# Minibinder mutations at the interface with a nucleoside triphosphate pyrophosphatase

The target is a nucleoside triphosphate pyrophosphatase from Gammaproteobacteria.

Target sequence: MPTNKQLVLASSSPFRRSLLAQLLIEFTVIIPNIDESPQIGEMPWDLVERLSVAKAHAVLSKAPNSLIIGSDQVSVNDGVIVGKPSNRQDAINQLMAASGKTIDLFTGVALIDSDTGDTKSEVVKFSVDFRKLTLDMIDRYLIKEQPFGSCGSLQADGLGIALLNRLRGDDPTALIGLPLTVLVRMLEAADYQII

Starting binder sequence: NDDADRLKIEVFALFIRVQRAVARILEKEEDNELSRRLLRRLQRMQRKLTAAYIRAGDDMSEEEEEEIRRLLREFSRELAEIRRQQ

This is the structural model for those sequences.
């Protein structure tokens, strides 16, 4: 039987909000505040799953009678989690390190029933192949895009696409930060009808 | 193959531009007729570009490729028009 619960997106990301709105459903946004630091030795897929759940959990008390969506994403280069650059030079270093390589992005999505505490989570991998980059290309990109809020200095939701040779994944929404194909199945499993 | 990979990147690039436009409208939280009309147009583009990305692949037909390229041209012009209205 279909549920009458509300949808809540636990995110500060305007792009995740935009992606969820694509489903033509009503939802509210509550911004979570959590410590997003990796734990020592934590694998990237474990990190994003944990943070996705933690974000949804952080807004439970504000979201009665709700299904709460949390999500998180990390970039991985040669097995190392790559965070947001601390400054322009760090962004240059990150992009030079990604030059000519395949970079993996892991996106977690979690769904919590605020009344029962029932929690589901999934992790989706999406990979991108970088062009061989020169310092001149990187400099021009950074001048135009200023991607300092993006993991690995790749703003895939912007000009960063110009640095890539190939997208490896079936669901482009996963690359942006909210895997809609997975999320729809999770919602249906929780008796929430999309249509 | 290289042609399918390039088409996926082109579709995704336009999808990104549309996503940015949607995000800007939603962040303003303006609820007026112009904003609602622009949002509906952009969200239609989001859905069609998502479908185009999924169809773009090594096994797509020449007809499918041409249809996707026609969609990219149409939506590029429509997005430019929307930007001018803001």
């Amino acid at each position: 039987m279909p549920t009458n619960k509300q949808l809540v997106l636990a995110s500060s990301s305007p792009f995740r909000r935009s992606l969820l709105a694509q489903l033509l459903i009503e939802f509210t946004v509550i911004i979570p505040n959590i410590d997003e630091s990796p734990q020592i030795g934590e694998m990237p897929w474990d990190l994003v799953e944990r943070l996705s759940v933690a974000k949804a959990h952080a807004v439970l008390s504000k979201a009665p009678n709700s299904l709460i969506i949390g999500s998180d994403q990390v970039s991985v280069n040669d097995g190392v989690i790559v965070g947001k650059p601390s400054n322009r030079q760090d962004a240059i270093n990150q992009l030079m390190a990604a030059s000519g390589k395949t970079i993996d992005l892991f996106t977690g999505v979690a769904l919590i029933d605020s009344d029962t505490g029932d929690t589901k989570s999934e992790v989706v991998k999406f990979s991108v192949d970088f062009r061989k980059l020169t310092l001149d290309m990187i400099d021009r990109y950074l001048i135009k895009e200023q991607p300092f809020g993006s993991c690995g200095s790749l703003q895939a939701d912007g000009l960063g696409i110009a640095l890539l040779n190939r997208l490896r994944g079936d669901d482009p929404t996963a690359l942006i930060g909210l895997p809609l194909t997975v999320l729809v199945r999770m919602l249906e499993a929780a008796d929430y009808q999309i249509i | 193959n290289d042609d399918a990979d390039r088409l996926k990147i082109e579709v995704f690039a336009l999808f990104i531009r549309v996503q940015r436009a949607v995000a800007r409208i939603l962040e303003k939280e303006e609820d007026n007729e112009l904003s609602r009309r622009l949002l509906r147009r952009l969200q239609r583009m989001q859905r069609k570009l998502t479908a185009a990305y999924i169809r773009a692949g090594d096994d797509m037909s020449e007809e499918e490729e041409e249809e996707i390229r026609r969609l990219l041209r149409e939506f590029s012009r429509e997005l430019a028009e929307i930007r001018r209205q803001q």

All structures and outcomes here are computed predictions, untested by experiment.

## Around target S18 and Q22

Trial 1 mutates Q to A at position 46, in the binder's second helix, and the binder is predicted to grip the target better. Q46 hydrogen-bonds to target S18 and rests against Q22, whereas alanine only grazes Q22. Binder F15 gains contact with target T173. The glutamine's hydrogen bond appears dispensable, and this variant becomes the working design, the baseline for further mutations.

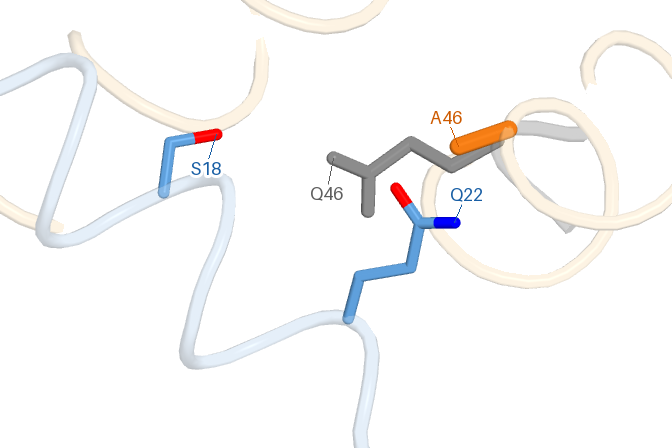
Q to A at position 46 near target S18 and Q22, with the old side chain gray, the new one orange and target residues blue. In every panel, a dashed line is a polar contact in that particular model; some don't hold up in repeat predictions, and the text doesn't count them.

For trial 2, Q to H at position 19 in the first helix, the model expects binding to rise. Histidine retains the hydrogen bonds to target S18 and Q22 and extends the packing from target L19 to F15, S18 and Q22. Its compact, polar ring probably suits a site needing both kinds of contact. H19 is carried forward.

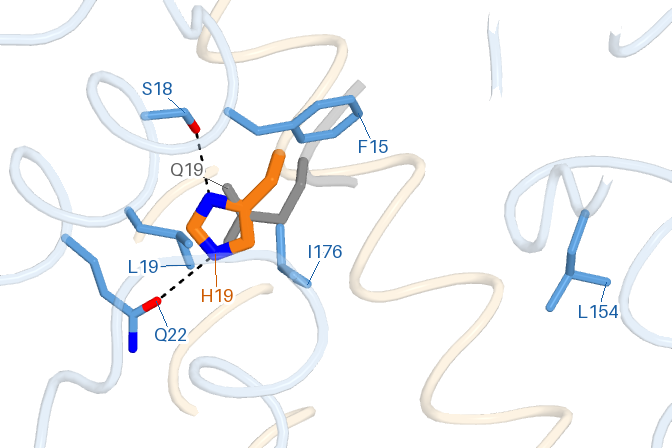
Q to H at position 19, with target F15, S18, L19, Q22, L154 and I176.

Relative to the working design, H to Y at position 19 (trial 3) probably binds far worse. Tyrosine reaches target I176 but loses the side-chain hydrogen bonds to S18 and Q22, and binder D5 loses its salt bridge to target R166. The larger ring seems unable to replace histidine's polar contacts, so H19 stays.

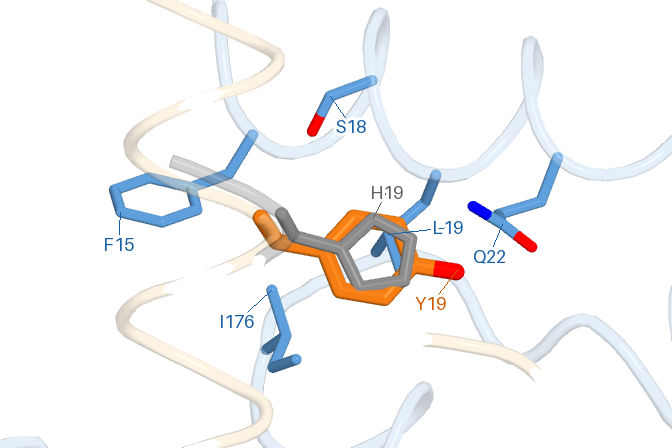
H to Y at position 19, with target F15, S18, L19, Q22 and I176.

## The central face of the first helix

As for trial 4, F to Y at position 15, predicted binding ends up about as before. The ring still lies against target P172, T173 and I176, trading contact with L19 for a hydrogen bond to Q22. The exchange appears even, and the working design keeps phenylalanine.

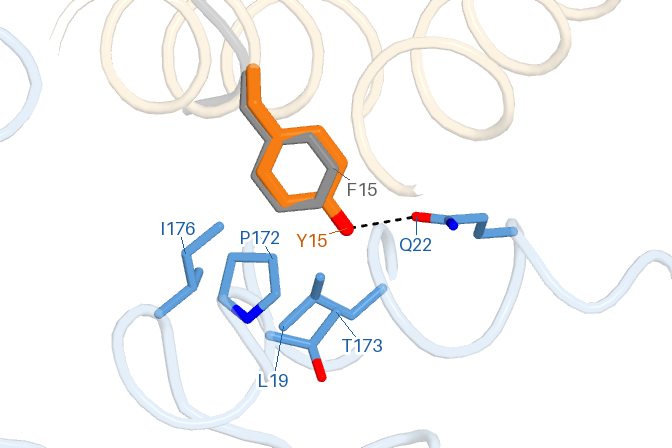
F to Y at position 15, with target L19, Q22, P172, T173 and I176.

In trial 5, I to Q at position 9 together with I to D at position 16 strongly disfavors predicted binding. The model cannot place this variant reliably. Binder I9 normally contacts target L164, N165 and L167, while I16 contacts F15, A156, D157 and I176. Polar replacements plausibly weaken this packing, and aspartate could repel target D157, but the two effects cannot be separated. Both isoleucines stay.

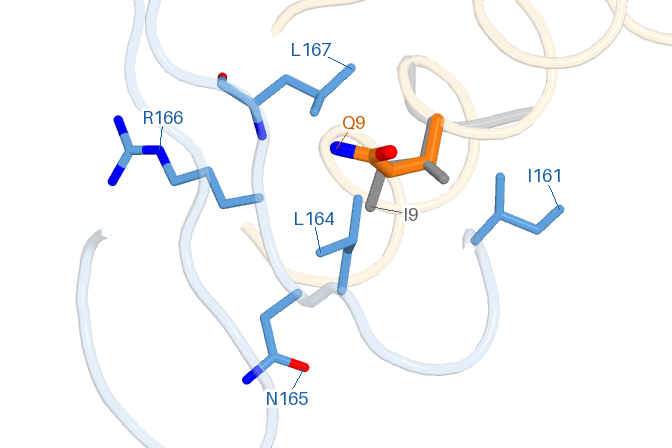
I to Q at position 9, overlaid on the earlier design's pose, with target I161, L164, N165, R166 and L167.

With H to K at position 19 and I to M at position 54 (trial 6), the modelled grip is far worse. Lysine still hydrogen-bonds to target S18 and Q22 but no longer packs against F15 or Q22, and binder F15 loses target P172. Position 54, in the second helix, makes only glancing contacts with either residue. Hydrogen bonds alone may be insufficient at position 19, although methionine could share responsibility. Neither mutation is kept.

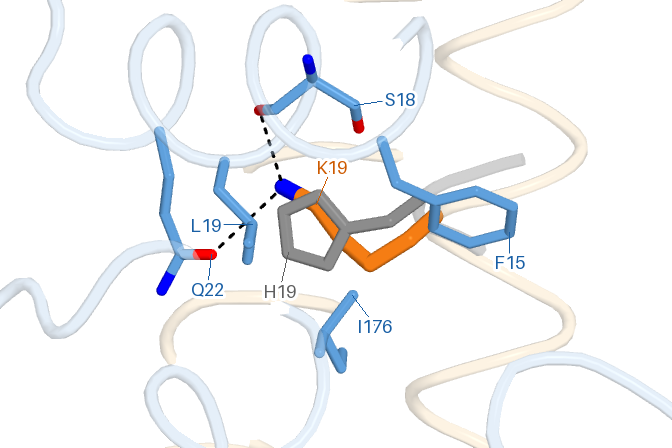
H to K at position 19, with target F15, S18, L19, Q22 and I176.

For trial 7, I to M at position 16 with E to G at position 29, binding is expected to rise. Methionine contacts the same target residues as isoleucine, while glycine, in a binder loop, gives up a faint contact with target R17. Binder F15 also loses target L19. These contacts do not explain the gain, and neither mutation can be credited alone. Both enter the working design.

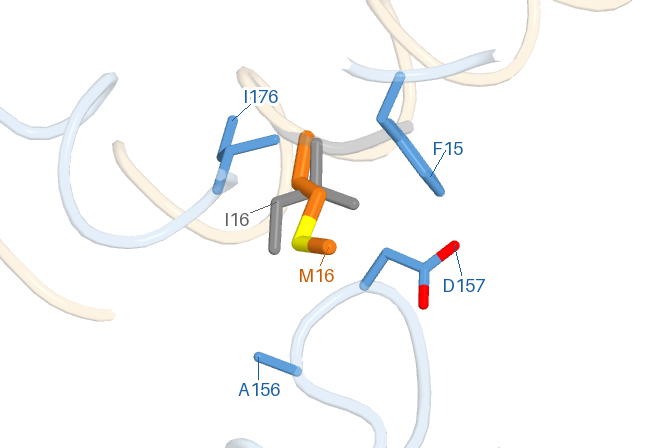
I to M at position 16, with target F15, A156, D157 and I176.

Compared with that design, D to E at position 5 plus F to L at position 12 (trial 8) probably binds far worse. Glutamate exchanges the salt bridge to target R166 for a hydrogen bond to the L167 backbone. Leucine retains target L167, P172 and L175 but misses I176, and binder M16 and H19 both lose target F15. Lost charge pairing and looser packing may both contribute. The pair is discarded.

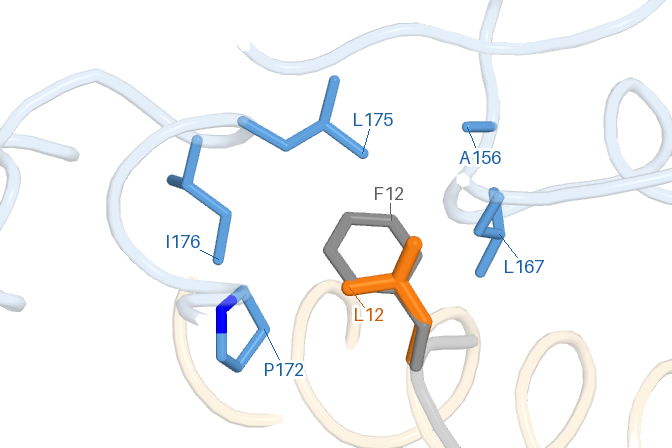
F to L at position 12, with target A156, L167, P172, L175 and I176.

## The margins of the interface

As for trial 9, R to K at position 17 in the first helix, the binder is predicted to bind about as well as before. Either positive side chain lies against target D157, so the two appear interchangeable, although binder Q43 loses its hydrogen bond to the target A21 backbone. Arginine stays.

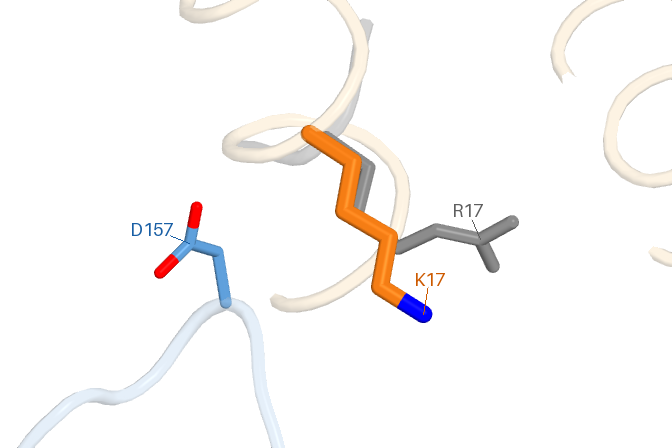
R to K at position 17, with target D157.

In trial 10, A to L at position 46 has a neutral influence on predicted binding. Leucine makes fuller contact with target Q22, without evident benefit. The gain in trial 1 therefore probably reflects removal of the glutamine more than a need for a small residue. Alanine stays.

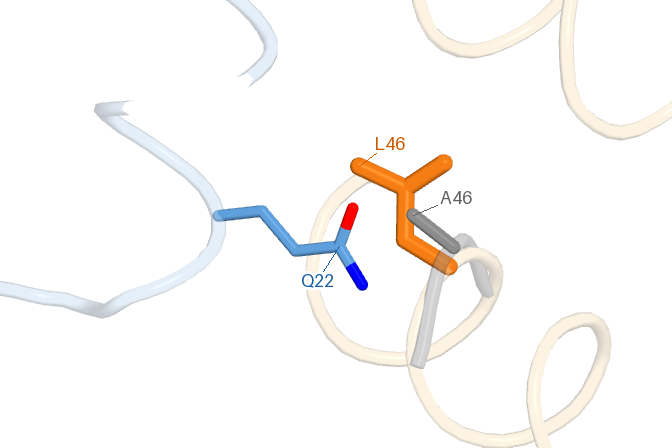
A to L at position 46, with target Q22.

With L to F at position 26 (trial 11), the computed grip is about the same. Near the end of the first helix, leucine contacts target R17 and forms a backbone hydrogen bond with it. Phenylalanine loses that bond but spreads onto S18 and A21, perhaps compensating. It is not adopted.

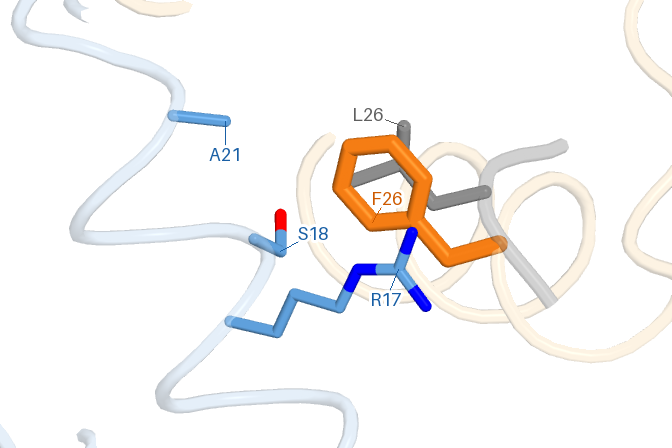
L to F at position 26, with target R17, S18 and A21.

For trial 12, E to D at position 27, the model expects binding to hold. The shorter acid leaves target P14 and only brushes R17, suggesting that the P14 contact contributes little. Glutamate stays.

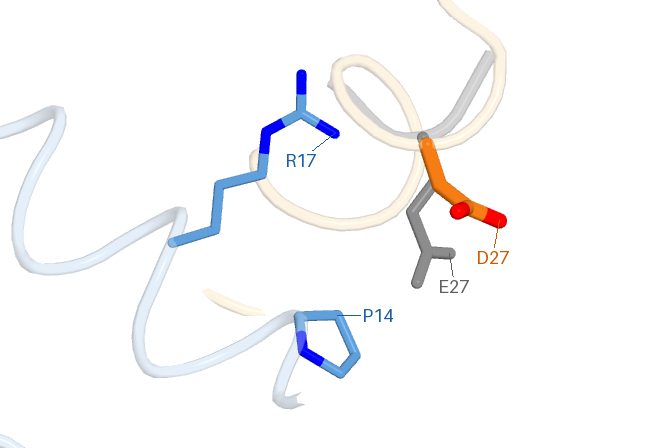
E to D at position 27, with target P14 and R17.

## The patch around target P172 and I176

Relative to the working design, F to R at position 15 (trial 13) probably binds far worse. No reliable bound arrangement emerges. Phenylalanine covers target P172, T173 and I176, a largely nonpolar surface likely to accept a charge poorly. The tolerance of tyrosine is consistent with a preference for an uncharged ring. Phenylalanine stays.

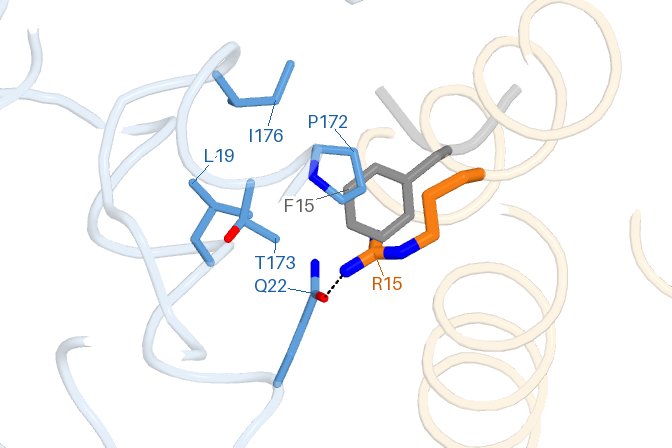
F to R at position 15, with target L19, Q22, P172, T173 and I176.

As for trial 14, F to L at position 12 alone, predicted binding ends up worse. Leucine again misses target I176, and binder M16 and H19 again lose target F15. The larger ring thus seems to fill the patch and help seat neighboring residues, so it stays. The decline is smaller than in trial 8, suggesting that the mutation at position 5 added to that loss.

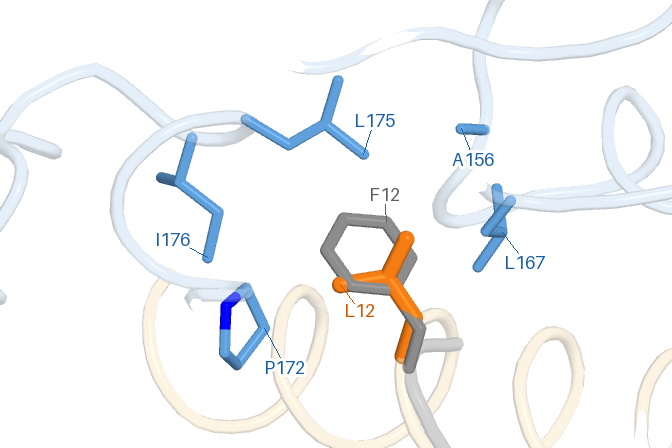
F to L at position 12, with target A156, L167, P172, L175 and I176.

## The second helix and adjoining loop

In trial 15, Q to L at position 43 favors predicted binding. Glutamine hydrogen-bonds to the target A21 backbone, whereas leucine nestles against A21, Q22 and L24. Binder A46 and R47 also settle against target Q22. Nonpolar packing appears to outweigh the lost hydrogen bond, and L43 joins the working design.

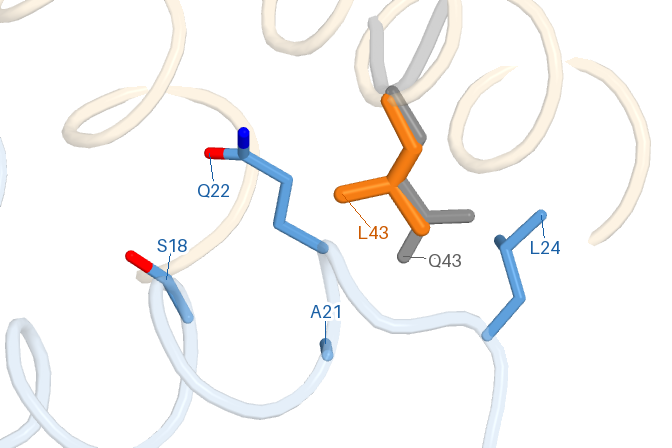
Q to L at position 43, with target S18, A21, Q22 and L24.

With R to A at position 40 (trial 16), the binder is predicted to grip about the same. Neither side chain makes lasting contact with the target, which probably explains the indifference. Arginine stays.

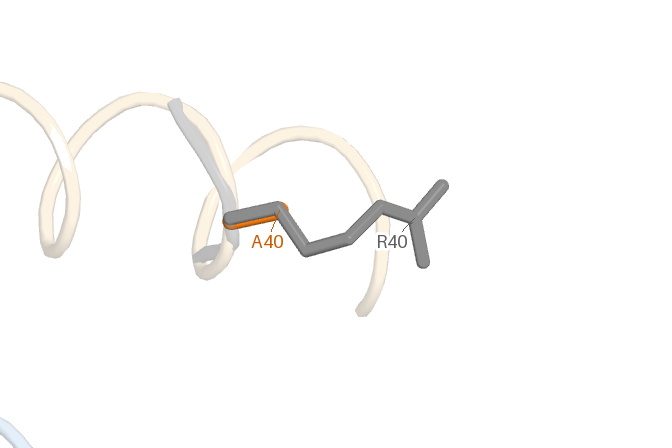
R to A at position 40, with no target residue close enough to draw.

For trial 17, S to T at position 61, binding is expected to hold. This loop position has no persistent target contact before or after the conservative change. Serine stays.

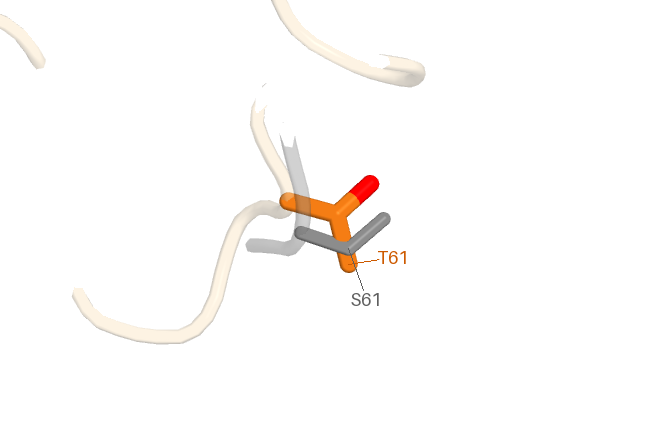
S to T at position 61, with no target residue close enough to draw.

## The resulting interface

The best design is that of trial 15, carrying M16, H19, G29, L43 and A46. It is predicted to bind far better than the starting binder, with a confidently modelled interface.

Final binder sequence: NDDADRLKIEVFALFMRVHRAVARILEKGEDNELSRRLLRRLLRMARKLTAAYIRAGDDMSEEEEEEIRRLLREFSRELAEIRRQQ

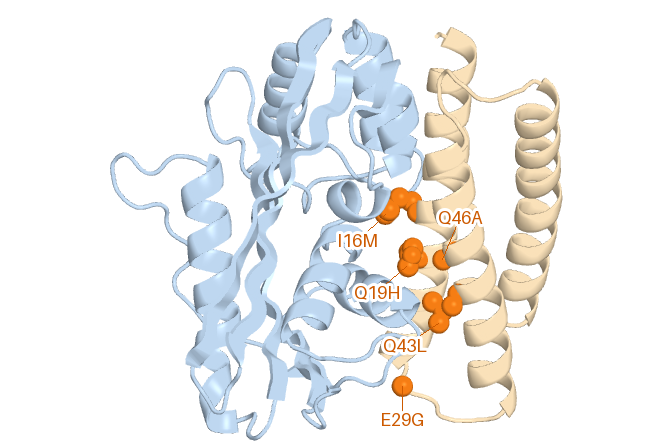
The final complex, with the target pale blue, the binder pale orange and side chains that differ from the start as orange spheres.

The predictions favor a first helix with phenylalanine at position 12 and an uncharged aromatic ring at 15, covering the target's P172 and I176 patch. They favor histidine at 19, which both packs and hydrogen-bonds around target S18 and Q22. Nonpolar residues at 9 and 16 and aspartate at 5, paired with target R166, also appear useful, though these positions were changed only in combination. On the second helix, the predictions favor leucine at 43, against target A21 and L24, and alanine or leucine at 46. Binder positions 17, 26, 27, 40 and 61 tolerate the substitutions tried.

The predictions argue against leucine at 12, arginine at 15, tyrosine at 19 and glutamine at 43 or 46. They also disfavor polar residues at 9 and 16 together, and lysine at 19 combined with methionine at 54.